Mutating an antibody Fv against HypA

The target was hydrogenase maturation factor HypA, from Bacillota: MHEIGVVRQVLKTVENFAEENGLEKIDTIVLEIGDLSLVIPKYVEDIYNVIIKGTPFEFTKLKIEVVEGQGICRDCKRAFPIVKNEGYCPRCGKRNADVISGRDFLVKEVIVP

The starting Fv, with VH and VL each numbered sequentially: VH: EVQLVQSGAEVKKPGESLKISCKGSGYSFTDYLIGWVRQMPGKGLEWMGIIDPSKSETRYSPSFQGQVTISADKSISTAYLQWSSLKASDTAMYYCARMRGSGMSFYLDIWGQGTMVTVSS VL: DIQMTQSPSTLSASVGDRVTITCRASQSDDDSGAWYQQRPGKAPKLLIYKTSNLESGVPSRFSGSGSGTEFTLTISSLQPDDFATYYCQHRGFFSPAITFGQGTKVEIK

The predicted pose of the binder on its target:
């Protein structure tokens, strides 16, 4: 499942950060998910809560922030939120944009106690 | 020196309550989880549950959920294991251990000396 | 829940022997295997963590290796103090709990 891979990558990123900084405990992981990614936030949350049991992350909260993916119209050269506009440029009405952001996820922030 | 010192051996009758202690010293007590491990006579190790002393957050093994209470008093660097009504089958050695997190797991890097609990009619 | 099996359950050996103990689990993990030594009448002692990392103060004759569902403890040359019971520890990727193996008793031949 794709979301299993996402959770594994998030936890690996935070693990490396914690080891590099000598951190024993993490309070909250803030995960940013683009709305143009194939990543389903509910599945990520459910998988996370299963995987962390019995680990150093057992009491570590996951906070997911969904961000609007941006496209740039090939004709107008203006950026716009793709999902909100169903891919149509709000200026010219054409469905002719390149995705410039929102296809990925990243660990935005690690909050320590 | 980093150590966990447990309370002394107990001899009890079925139905009695008991609270045993585990005092940490030589380290920042609230920086580590504490786990409790049961060893029945002649048997292996069984993980009972954990506590985060900084938040008093606990998690129990399914086999021990509702059978024991794990608690801590961080002001005196002490964790506790408690029964409201002992059974003869609770006769065992009980260890506390400091849990060092690394990767996706915990490792019990410092162990108490154990508390022998004997429950007999 | 994870199922753990140590092999062998009992092992008879002489000082100087090379000893290998194997732990198999029903689920794979992210390199979370561990080994503990318990001498008679004593608390367990951590030997190996993260499958192959030697705990500080543990003699170099102890080593760990393996991956996935199987990992091993090796004692390259058995010493008198090494006659004890050894427990593996494992956590599967979807397992909510850390599980101990049933133990391997290393006895004098």
């Amino acid at each position: 499942m794709h979301e299993i891979g996402v959770v594994r990558q998030v936890l690996k990123t935070v693990e490396n950060f914690a080891e590099e900084n000598g951190l024993e405990k993490i309070d909250t992981i803030v995960l940013e998910i683009g709305d143009l990614s194939l990543v389903i936030p509910k599945y990520v949350e459910d998988i996370y809560n299963v995987i962390i049991k019995g680990t150093p992350f057992e009491f570590t909260k996951l906070k997911i922030e969904v961000v609007e993916g941006q496209g740039i119209c090939r004709d107008c050269k203006r950026a716009f939120p793709i999902v909100k506009n169903e891919g149509y440029c709000p200026r010219c009405g054409k469905r002719n944009a390149d995705v410039i952001s929102g296809r990925d996820f990243l660990v935005k922030e690690v909050i320590v106690p | 020196e980093v150590q966990l010192v447990q309370s002394g051996a107990e001899v009890k009758k079925p139905g009695e309550s008991l609270k045993i202690s585990c005092k940490g010293s030589g380290y920042s007590f609230t920086d580590y989880l504490i786990g409790w491990v049961r060893q029945m006579p002649g048997k292996g190790l069984e993980w009972m549950g954990i506590i985060d002393p900084s938040k008093s957050e606990t998690r129990y093994s399914p086999s021990f959920q509702g059978q024991v209470t794990i608690s801590a008093d961080k002001s005196i660097s002490t964790a506790y294991l408690q029964w409201s009504s002992l059974k003869a089958s609770d006769t065992a050695m009980y260890y506390c251990a400091r849990m060092r997190g690394s990767g996706m797991s915990f490792y019990l890097d410092i162990w108490g000396q154990g508390t022998m609990v004997t429950v007999s009619s | 829940d994870i199922q753990m099996t140590q092999s062998p359950s009992t092992l008879s050996a002489s000082v100087g022997d090379r000893v290998t103990i194997t732990c198999r689990a029903s689920q794979s993990d992210d390199d979370s295997g561990a080994w503990y030594q318990q001498r008679p009448g004593k608390a367990p002692k951590l030997l190996i963590y993260k499958t192959s990392n030697l705990e500080s103060g543990v003699p170099s004759r102890f080593s760990g290796s393996g991956s996935g569902t199987e990992f091993t403890l090796t004692i390259s040359s058995l010493q008198p103090d090494d006659f004890a019971t050894y427990y593996c520890q494992h956590r599967g990727f979807f397992s909510p709990a850390i599980t101990f193996g049933q133990g391997t008793k290393v006895e004098i031949k």

All structures and binding changes described here came from computational prediction, with nothing measured at the bench.

1. The predicted effect of VH p.Gly103Met on binding was neutral. The mutation gave CDR-H3 a flexible hydrophobic side chain where it had none, but neither version could be placed reliably on HypA, so there were no trustworthy contacts to compare. The starting design remained the incumbent.

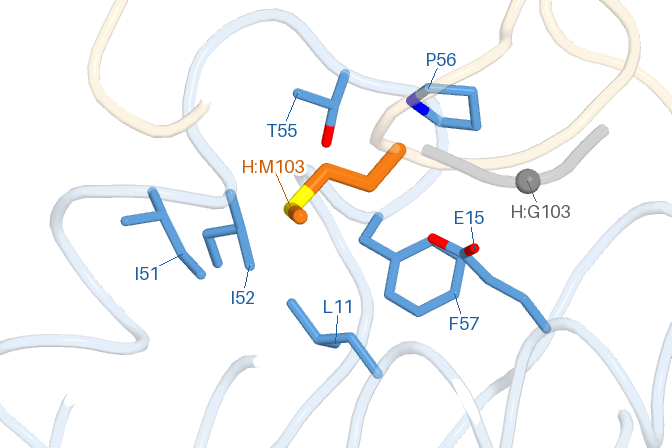
VH p.Gly103Met is shown near HypA Leu11, Glu15, Pro56 and Phe57, with the old binder laid onto the new pose, the old side chain gray, the new one orange and target residues blue. These views use one predicted model apiece and draw its polar contacts as dashes; the text counts only contacts that most of the models share.

2. For VH p.Met104Tyr, the computed binding verdict was unfavorable. A stiff aromatic ring replaced a pliable side chain in CDR-H3. With the pose uncertain both before and after, contacts could not explain the decline, and Met104 stayed.

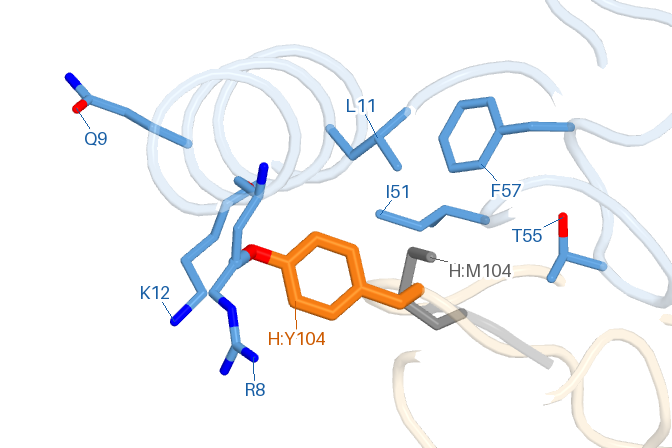
VH p.Met104Tyr is shown with HypA Arg8, Leu11, Thr55 and Phe57.

3. When VH p.Leu33Phe was introduced, predicted binding improved. The Fv now had a credible pose, in which this CDR-H1 ring lay against HypA Lys25, Pro56 and Phe59. A flat aromatic face probably suited the proline, the phenylalanine and the aliphatic stem of the lysine better than branched leucine had. This variant became the incumbent.

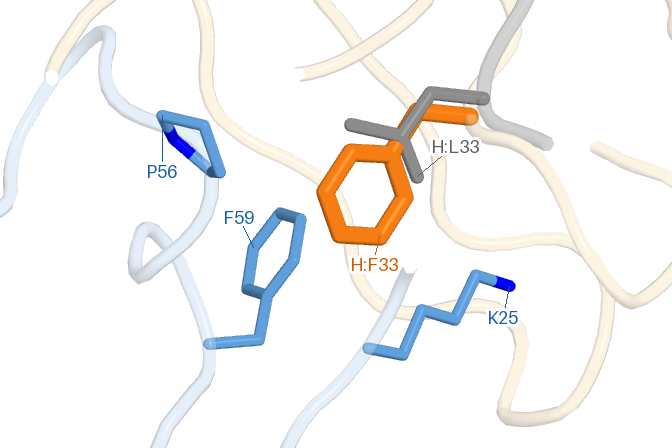
VH p.Leu33Phe is shown with HypA Lys25, Pro56 and Phe59.

4. The modelled effect of VH p.Phe106His on binding was strongly detrimental. Phe106, in CDR-H3, had rested on the HypA loop at Gly54, Thr55 and Pro56, and with histidine the complex lost its defined pose. That stretch presumably needed a nonpolar partner, which the imidazole could not be. Phe106 was retained.

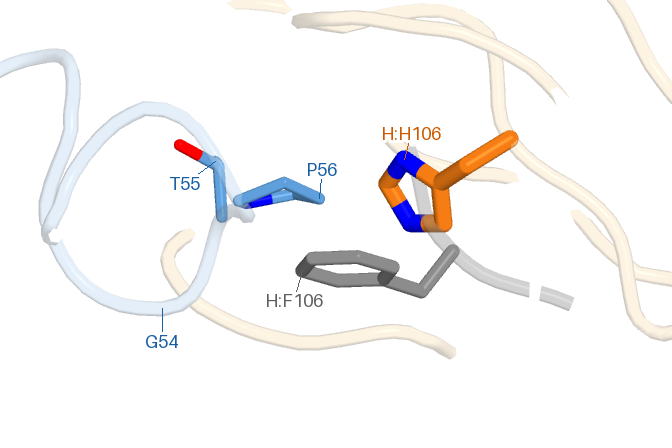
VH p.Phe106His is shown with HypA Gly54, Thr55 and Pro56.

5. For VH p.Glu57Met, the predicted verdict was neutral. Glutamate and methionine both leaned on HypA Phe59 from CDR-H2, and VH Arg59 picked up a contact with HypA Lys53. The acidic group therefore seemed dispensable, although a greasier side chain brought no clear benefit. The incumbent stood.

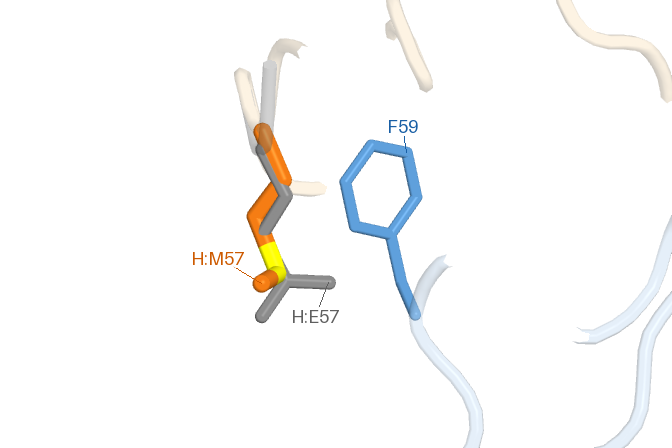
VH p.Glu57Met is shown with HypA Phe59.

6. With VL p.Arg91Trp in the incumbent, predicted binding weakened. Arg91, in CDR-L3, had hydrogen-bonded to the backbone of HypA Lys53, whereas the tryptophan variant could not be docked with confidence. A bulky indole was probably a poor substitute for a flexible, charged donor reaching toward the main chain. The mutation was dropped.

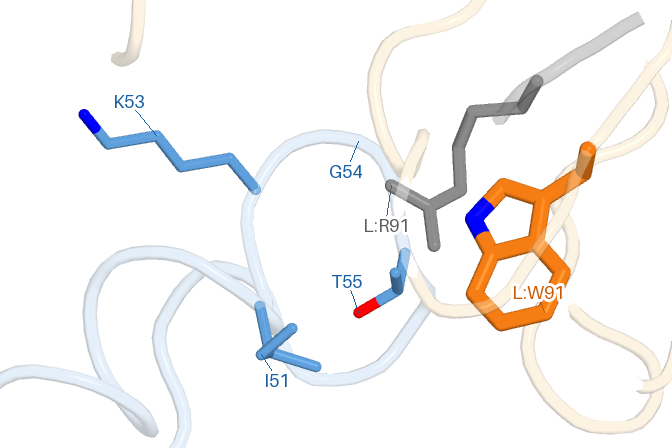
VL p.Arg91Trp is shown with HypA Ile51, Lys53, Gly54 and Thr55.

7. The joint effect of VH p.Gly101Ala, VH p.Gly103Asp and VL p.Ile98Pro on predicted binding was strongly detrimental. Previously, the Gly101 backbone had hydrogen-bonded to HypA Glu24, Gly103 had grazed HypA Glu15, Pro56 and Phe57, and Ile98 had no consistent partner. Afterwards no reliable pose remained. Aspartate may have been repelled by Glu15, or proline may have distorted CDR-L3, but the causes could not be separated. All three were discarded.

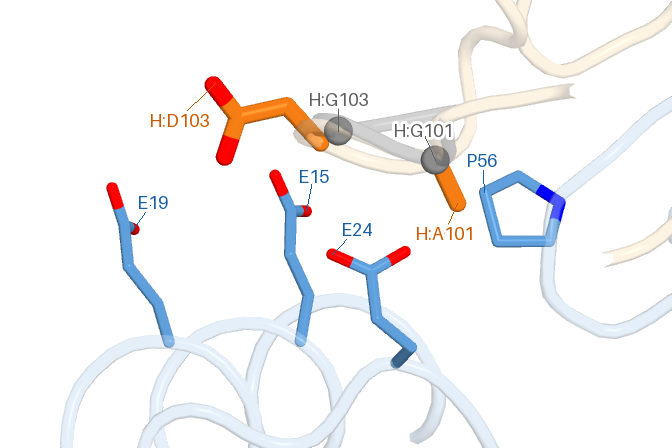
VH p.Gly103Asp and p.Gly101Ala are shown near HypA Glu15, Glu19, Glu24 and Pro56, with the variant laid onto the earlier design's pose.

8. For VH p.Phe33Trp, the computed verdict was unfavorable. The fit of Phe33 against HypA Lys25, Pro56 and Phe59 gave way to an uncertain pose. Taken with the original leucine, this suggested a site that welcomed a benzene ring but had too little room for an indole. Phe33 stayed.

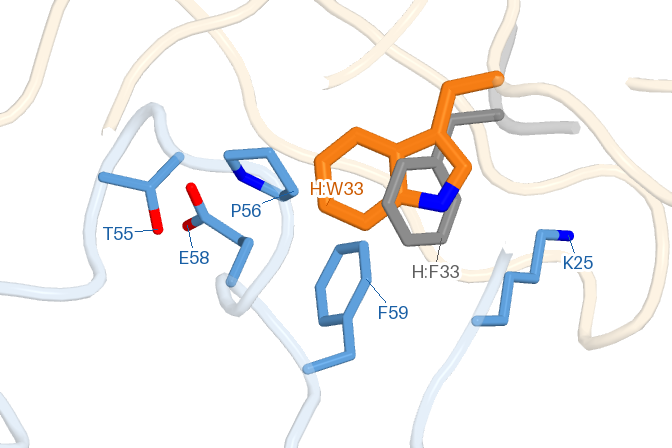
VH p.Phe33Trp is shown with HypA Lys25, Pro56, Glu58 and Phe59.

9. When VH p.Phe106Leu was introduced, modelled binding improved. Leucine covered the same HypA residues, Gly54, Thr55 and Pro56, while VH Ser54 gained a hydrogen bond to HypA Lys25. Given the histidine result, hydrophobicity appeared to matter more here than aromaticity, and the smaller side chain may have let the Fv settle better. This became the incumbent.

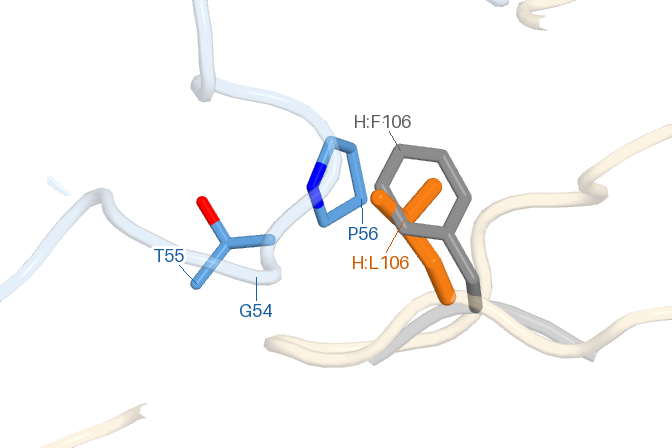
VH p.Phe106Leu is shown with HypA Gly54, Thr55 and Pro56.

10. The predicted effect of VH p.Gly101Arg was neutral. In this incumbent, glycine had only brushed HypA Glu24 and Pro56. Arginine pressed against both, hydrogen-bonded to the HypA Leu23 backbone and used its own backbone to bond with Glu24, while VH Leu106 lost touch with HypA Gly54. The richer contacts gave no clear advantage, and the mutation was not adopted.

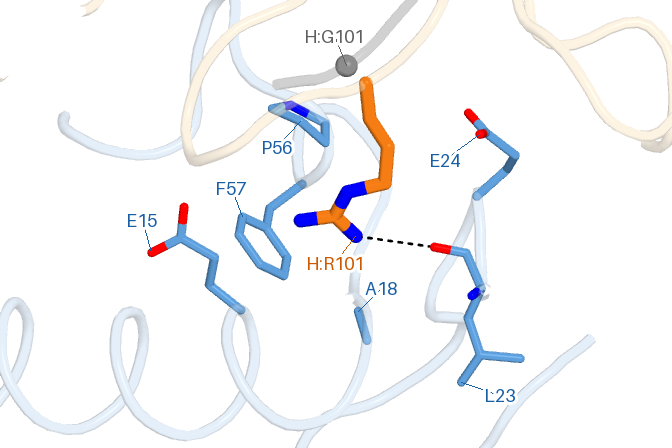
VH p.Gly101Arg is shown with HypA Leu23, Glu24 and Pro56.

11. For VL p.Arg91Lys, the predicted verdict was favorable. Lysine preserved the hydrogen bonds that arginine had been making to the backbone of HypA Ile51 and Lys53, but lay against Gly54 instead of Thr55. Elsewhere, VH Arg59 traded HypA Phe59 for Lys53, and VH Ser54 lost its bond to HypA Lys25. A compact ammonium group perhaps fitted the carbonyls at this helix-to-loop junction more easily than a broad guanidinium. Lys91 was carried forward.

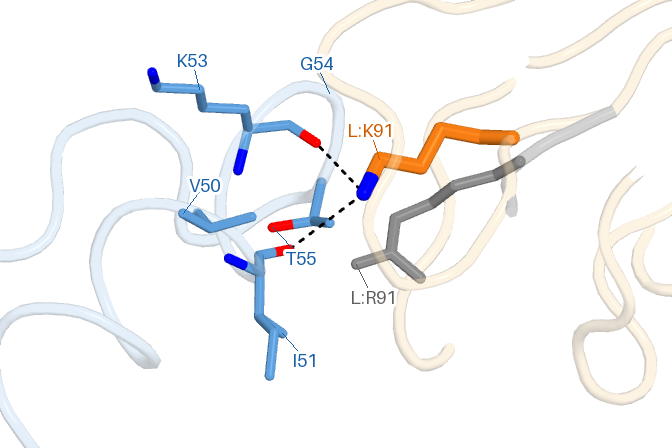
VL p.Arg91Lys is shown with HypA Ile51, Lys53, Gly54 and Thr55.

12. When VH p.Glu57Ala, VH p.Ser105Met and VL p.Phe93Ile were introduced together, predicted binding improved. Ala57 still met HypA Phe59, and Ile93 in CDR-L3 took over the ring's contacts with HypA Arg8 and Ile51. Met105 in CDR-H3 merely skimmed HypA Gly54 and Pro56, much as serine had skimmed Pro56. VH Ser54 regained its bond to HypA Lys25, and VH Lys55 no longer sat near the like charge of HypA Lys61, although VL Lys91 lost its bond to HypA Ile51. Relief of that repulsion may have helped, but no single mutation could be credited. All three entered the incumbent.

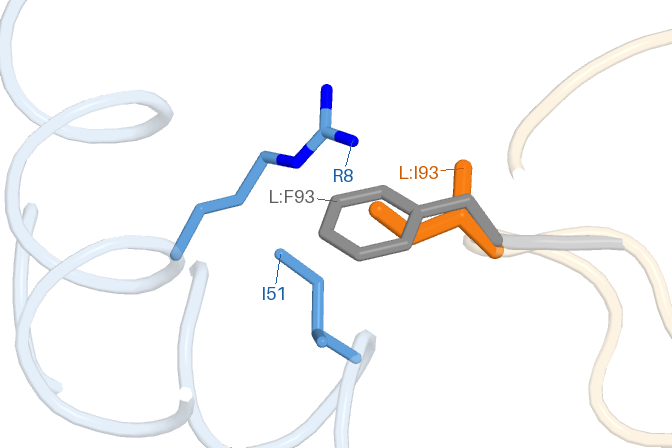
VL p.Phe93Ile is shown with HypA Arg8 and Ile51.

13. The computed effect of VH p.Gly101Arg in this newer background was neutral. The backbone bond to HypA Glu24 persisted, and the arginine added a salt bridge with Glu19, a hydrogen bond to the Leu23 backbone and packing against Ala18 and Pro56. The VH Met104 backbone also bonded to HypA Glu15, but VH Phe33 lost HypA Glu58 and VH Leu106 lost HypA Gly54. Even a well-matched charge yielded no net gain, possibly because exposed ion pairs compete with water. Gly101 remained.

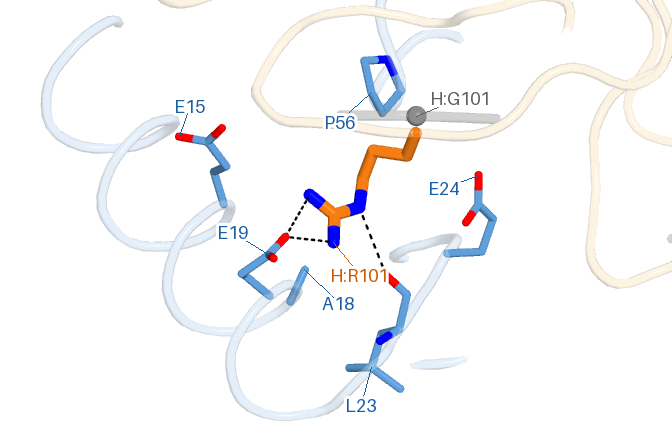
VH p.Gly101Arg is shown with HypA Ala18, Glu19, Leu23, Glu24 and Pro56.

14. For VH p.Arg59Pro with VL p.Asp30Ser and VL p.Pro96Gly, the predicted verdict was strongly unfavorable. Arg59 in CDR-H2 had lain against HypA Lys53 and Glu58, forming a salt bridge with the latter. Asp30 in CDR-L1 had paired with HypA Arg8, and Pro96 in CDR-L3 had lightly touched HypA Lys53. The variant had no dependable pose. Lost charge pairing and altered backbone flexibility were both plausible causes, and the set was rejected without the blame being resolved.

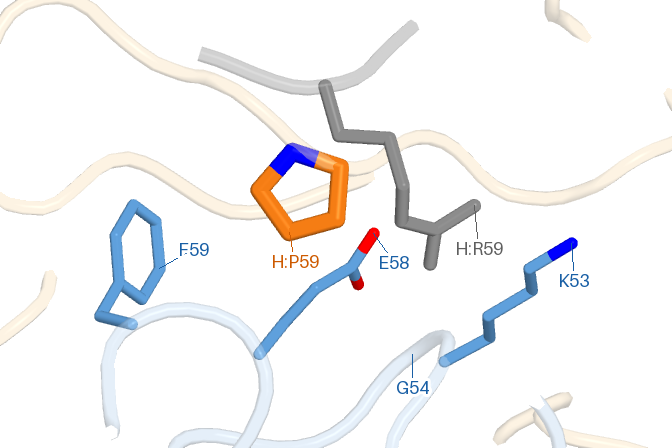
VH p.Arg59Pro is shown with HypA Lys53, Gly54, Glu58 and Phe59.

15. When VH p.Gly101Arg, p.Tyr107Leu and p.Leu108Phe were introduced together, modelled binding improved. Arg101 kept glycine's backbone bond to HypA Glu24 and again engaged Ala18, Glu19, Leu23 and Pro56. Positions 107 and 108 made no persistent target contact before or after. VL Pro96 settled against HypA Lys53, while VH Phe33 and Leu106 again gave up HypA Glu58 and Gly54, respectively. Since arginine alone had been neutral in this same background, one or both of the other mutations probably contributed, perhaps by shaping CDR-H3. All three were kept.

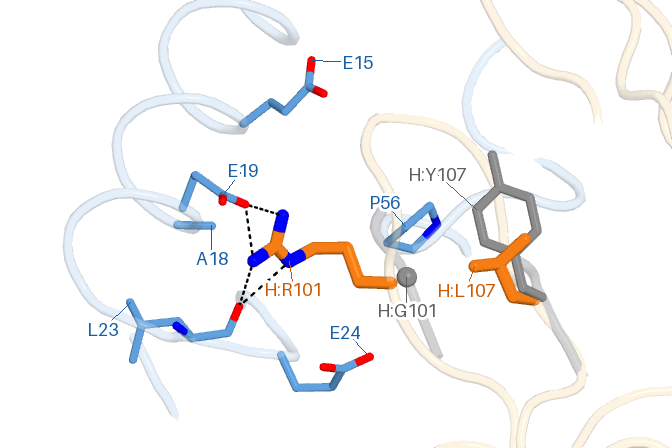
VH p.Gly101Arg and p.Tyr107Leu are shown with HypA Ala18, Glu19, Leu23, Glu24 and Pro56.

16. The predicted effect of VH p.Leu106Tyr was detrimental. Tyrosine kept leucine's contacts with HypA Thr55 and Pro56, reached Gly54 and hydrogen-bonded to the Thr55 backbone. However, VH Asp52 lost its packing against HypA Lys25, VH Ser54 lost its bond to that lysine, and VH Arg101 swapped the HypA Leu23 backbone for that of Glu24. The larger, more polar side chain seemed to buy local contacts at the expense of the surrounding fit. Leu106 stayed.

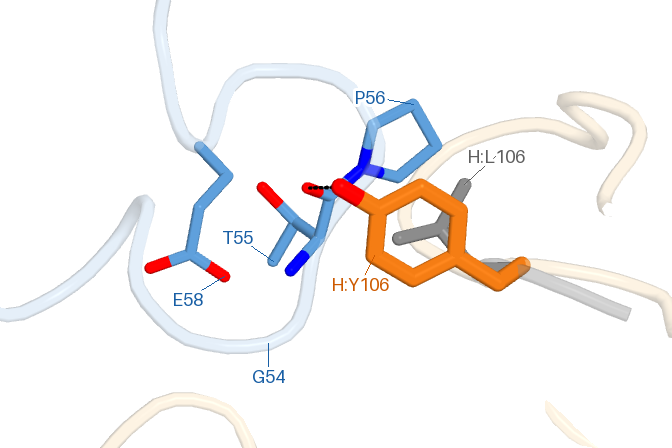
VH p.Leu106Tyr is shown with HypA Gly54, Thr55, Pro56 and Glu58.

Variant 15 was the best overall, with a confidently modelled interface and far better predicted binding than the starting Fv. It carried VH Phe33, Ala57, Arg101, Met105, Leu106, Leu107 and Phe108, together with VL Lys91 and Ile93.

Its sequence was: VH: EVQLVQSGAEVKKPGESLKISCKGSGYSFTDYFIGWVRQMPGKGLEWMGIIDPSKSATRYSPSFQGQVTISADKSISTAYLQWSSLKASDTAMYYCARMRRSGMMLLFDIWGQGTMVTVSS VL: DIQMTQSPSTLSASVGDRVTITCRASQSDDDSGAWYQQRPGKAPKLLIYKTSNLESGVPSRFSGSGSGTEFTLTISSLQPDDFATYYCQHKGIFSPAITFGQGTKVEIK

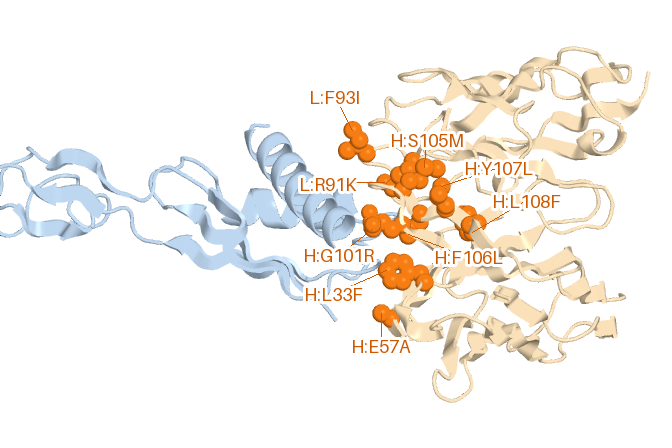
The final complex is shown with HypA pale blue, the Fv pale orange and side chains differing from the start as orange spheres.

The predictions favored a binder that covered the HypA loop from Lys53 to Phe59 with nonpolar side chains of the right size. The clearest preferences were phenylalanine at VH 33, against HypA Lys25, Pro56 and Phe59, and leucine at VH 106, against Thr55 and Pro56. At VL 91 they favored lysine, a slender donor to the HypA Lys53 backbone. Hydrophobic cover extended onto the helices, with VH Met104 on HypA Leu11, VL Ile93 on Arg8 and Ile51, and VL Phe94 on Ile4, Val50 and Ile51.

Complementary charges surrounded this core in the final model: VH Asp52 paired with HypA Lys25, VH Lys55 with Asp27, VH Arg59 with Glu58, and VH Arg101 with Glu19. Their individual worth was less certain, and Arg101 accompanied a gain only alongside Leu107 and Phe108. VH 57 was permissive.

The predictions argued against tryptophan at VH 33 or VL 91, histidine or tyrosine at VH 106, and, on evidence without a reliable pose, tyrosine at VH 104. Both combinations that introduced a proline also fared badly, though proline itself was never isolated. Overall, they favored a snug fit on the HypA loop over added bulk or extra polar contacts.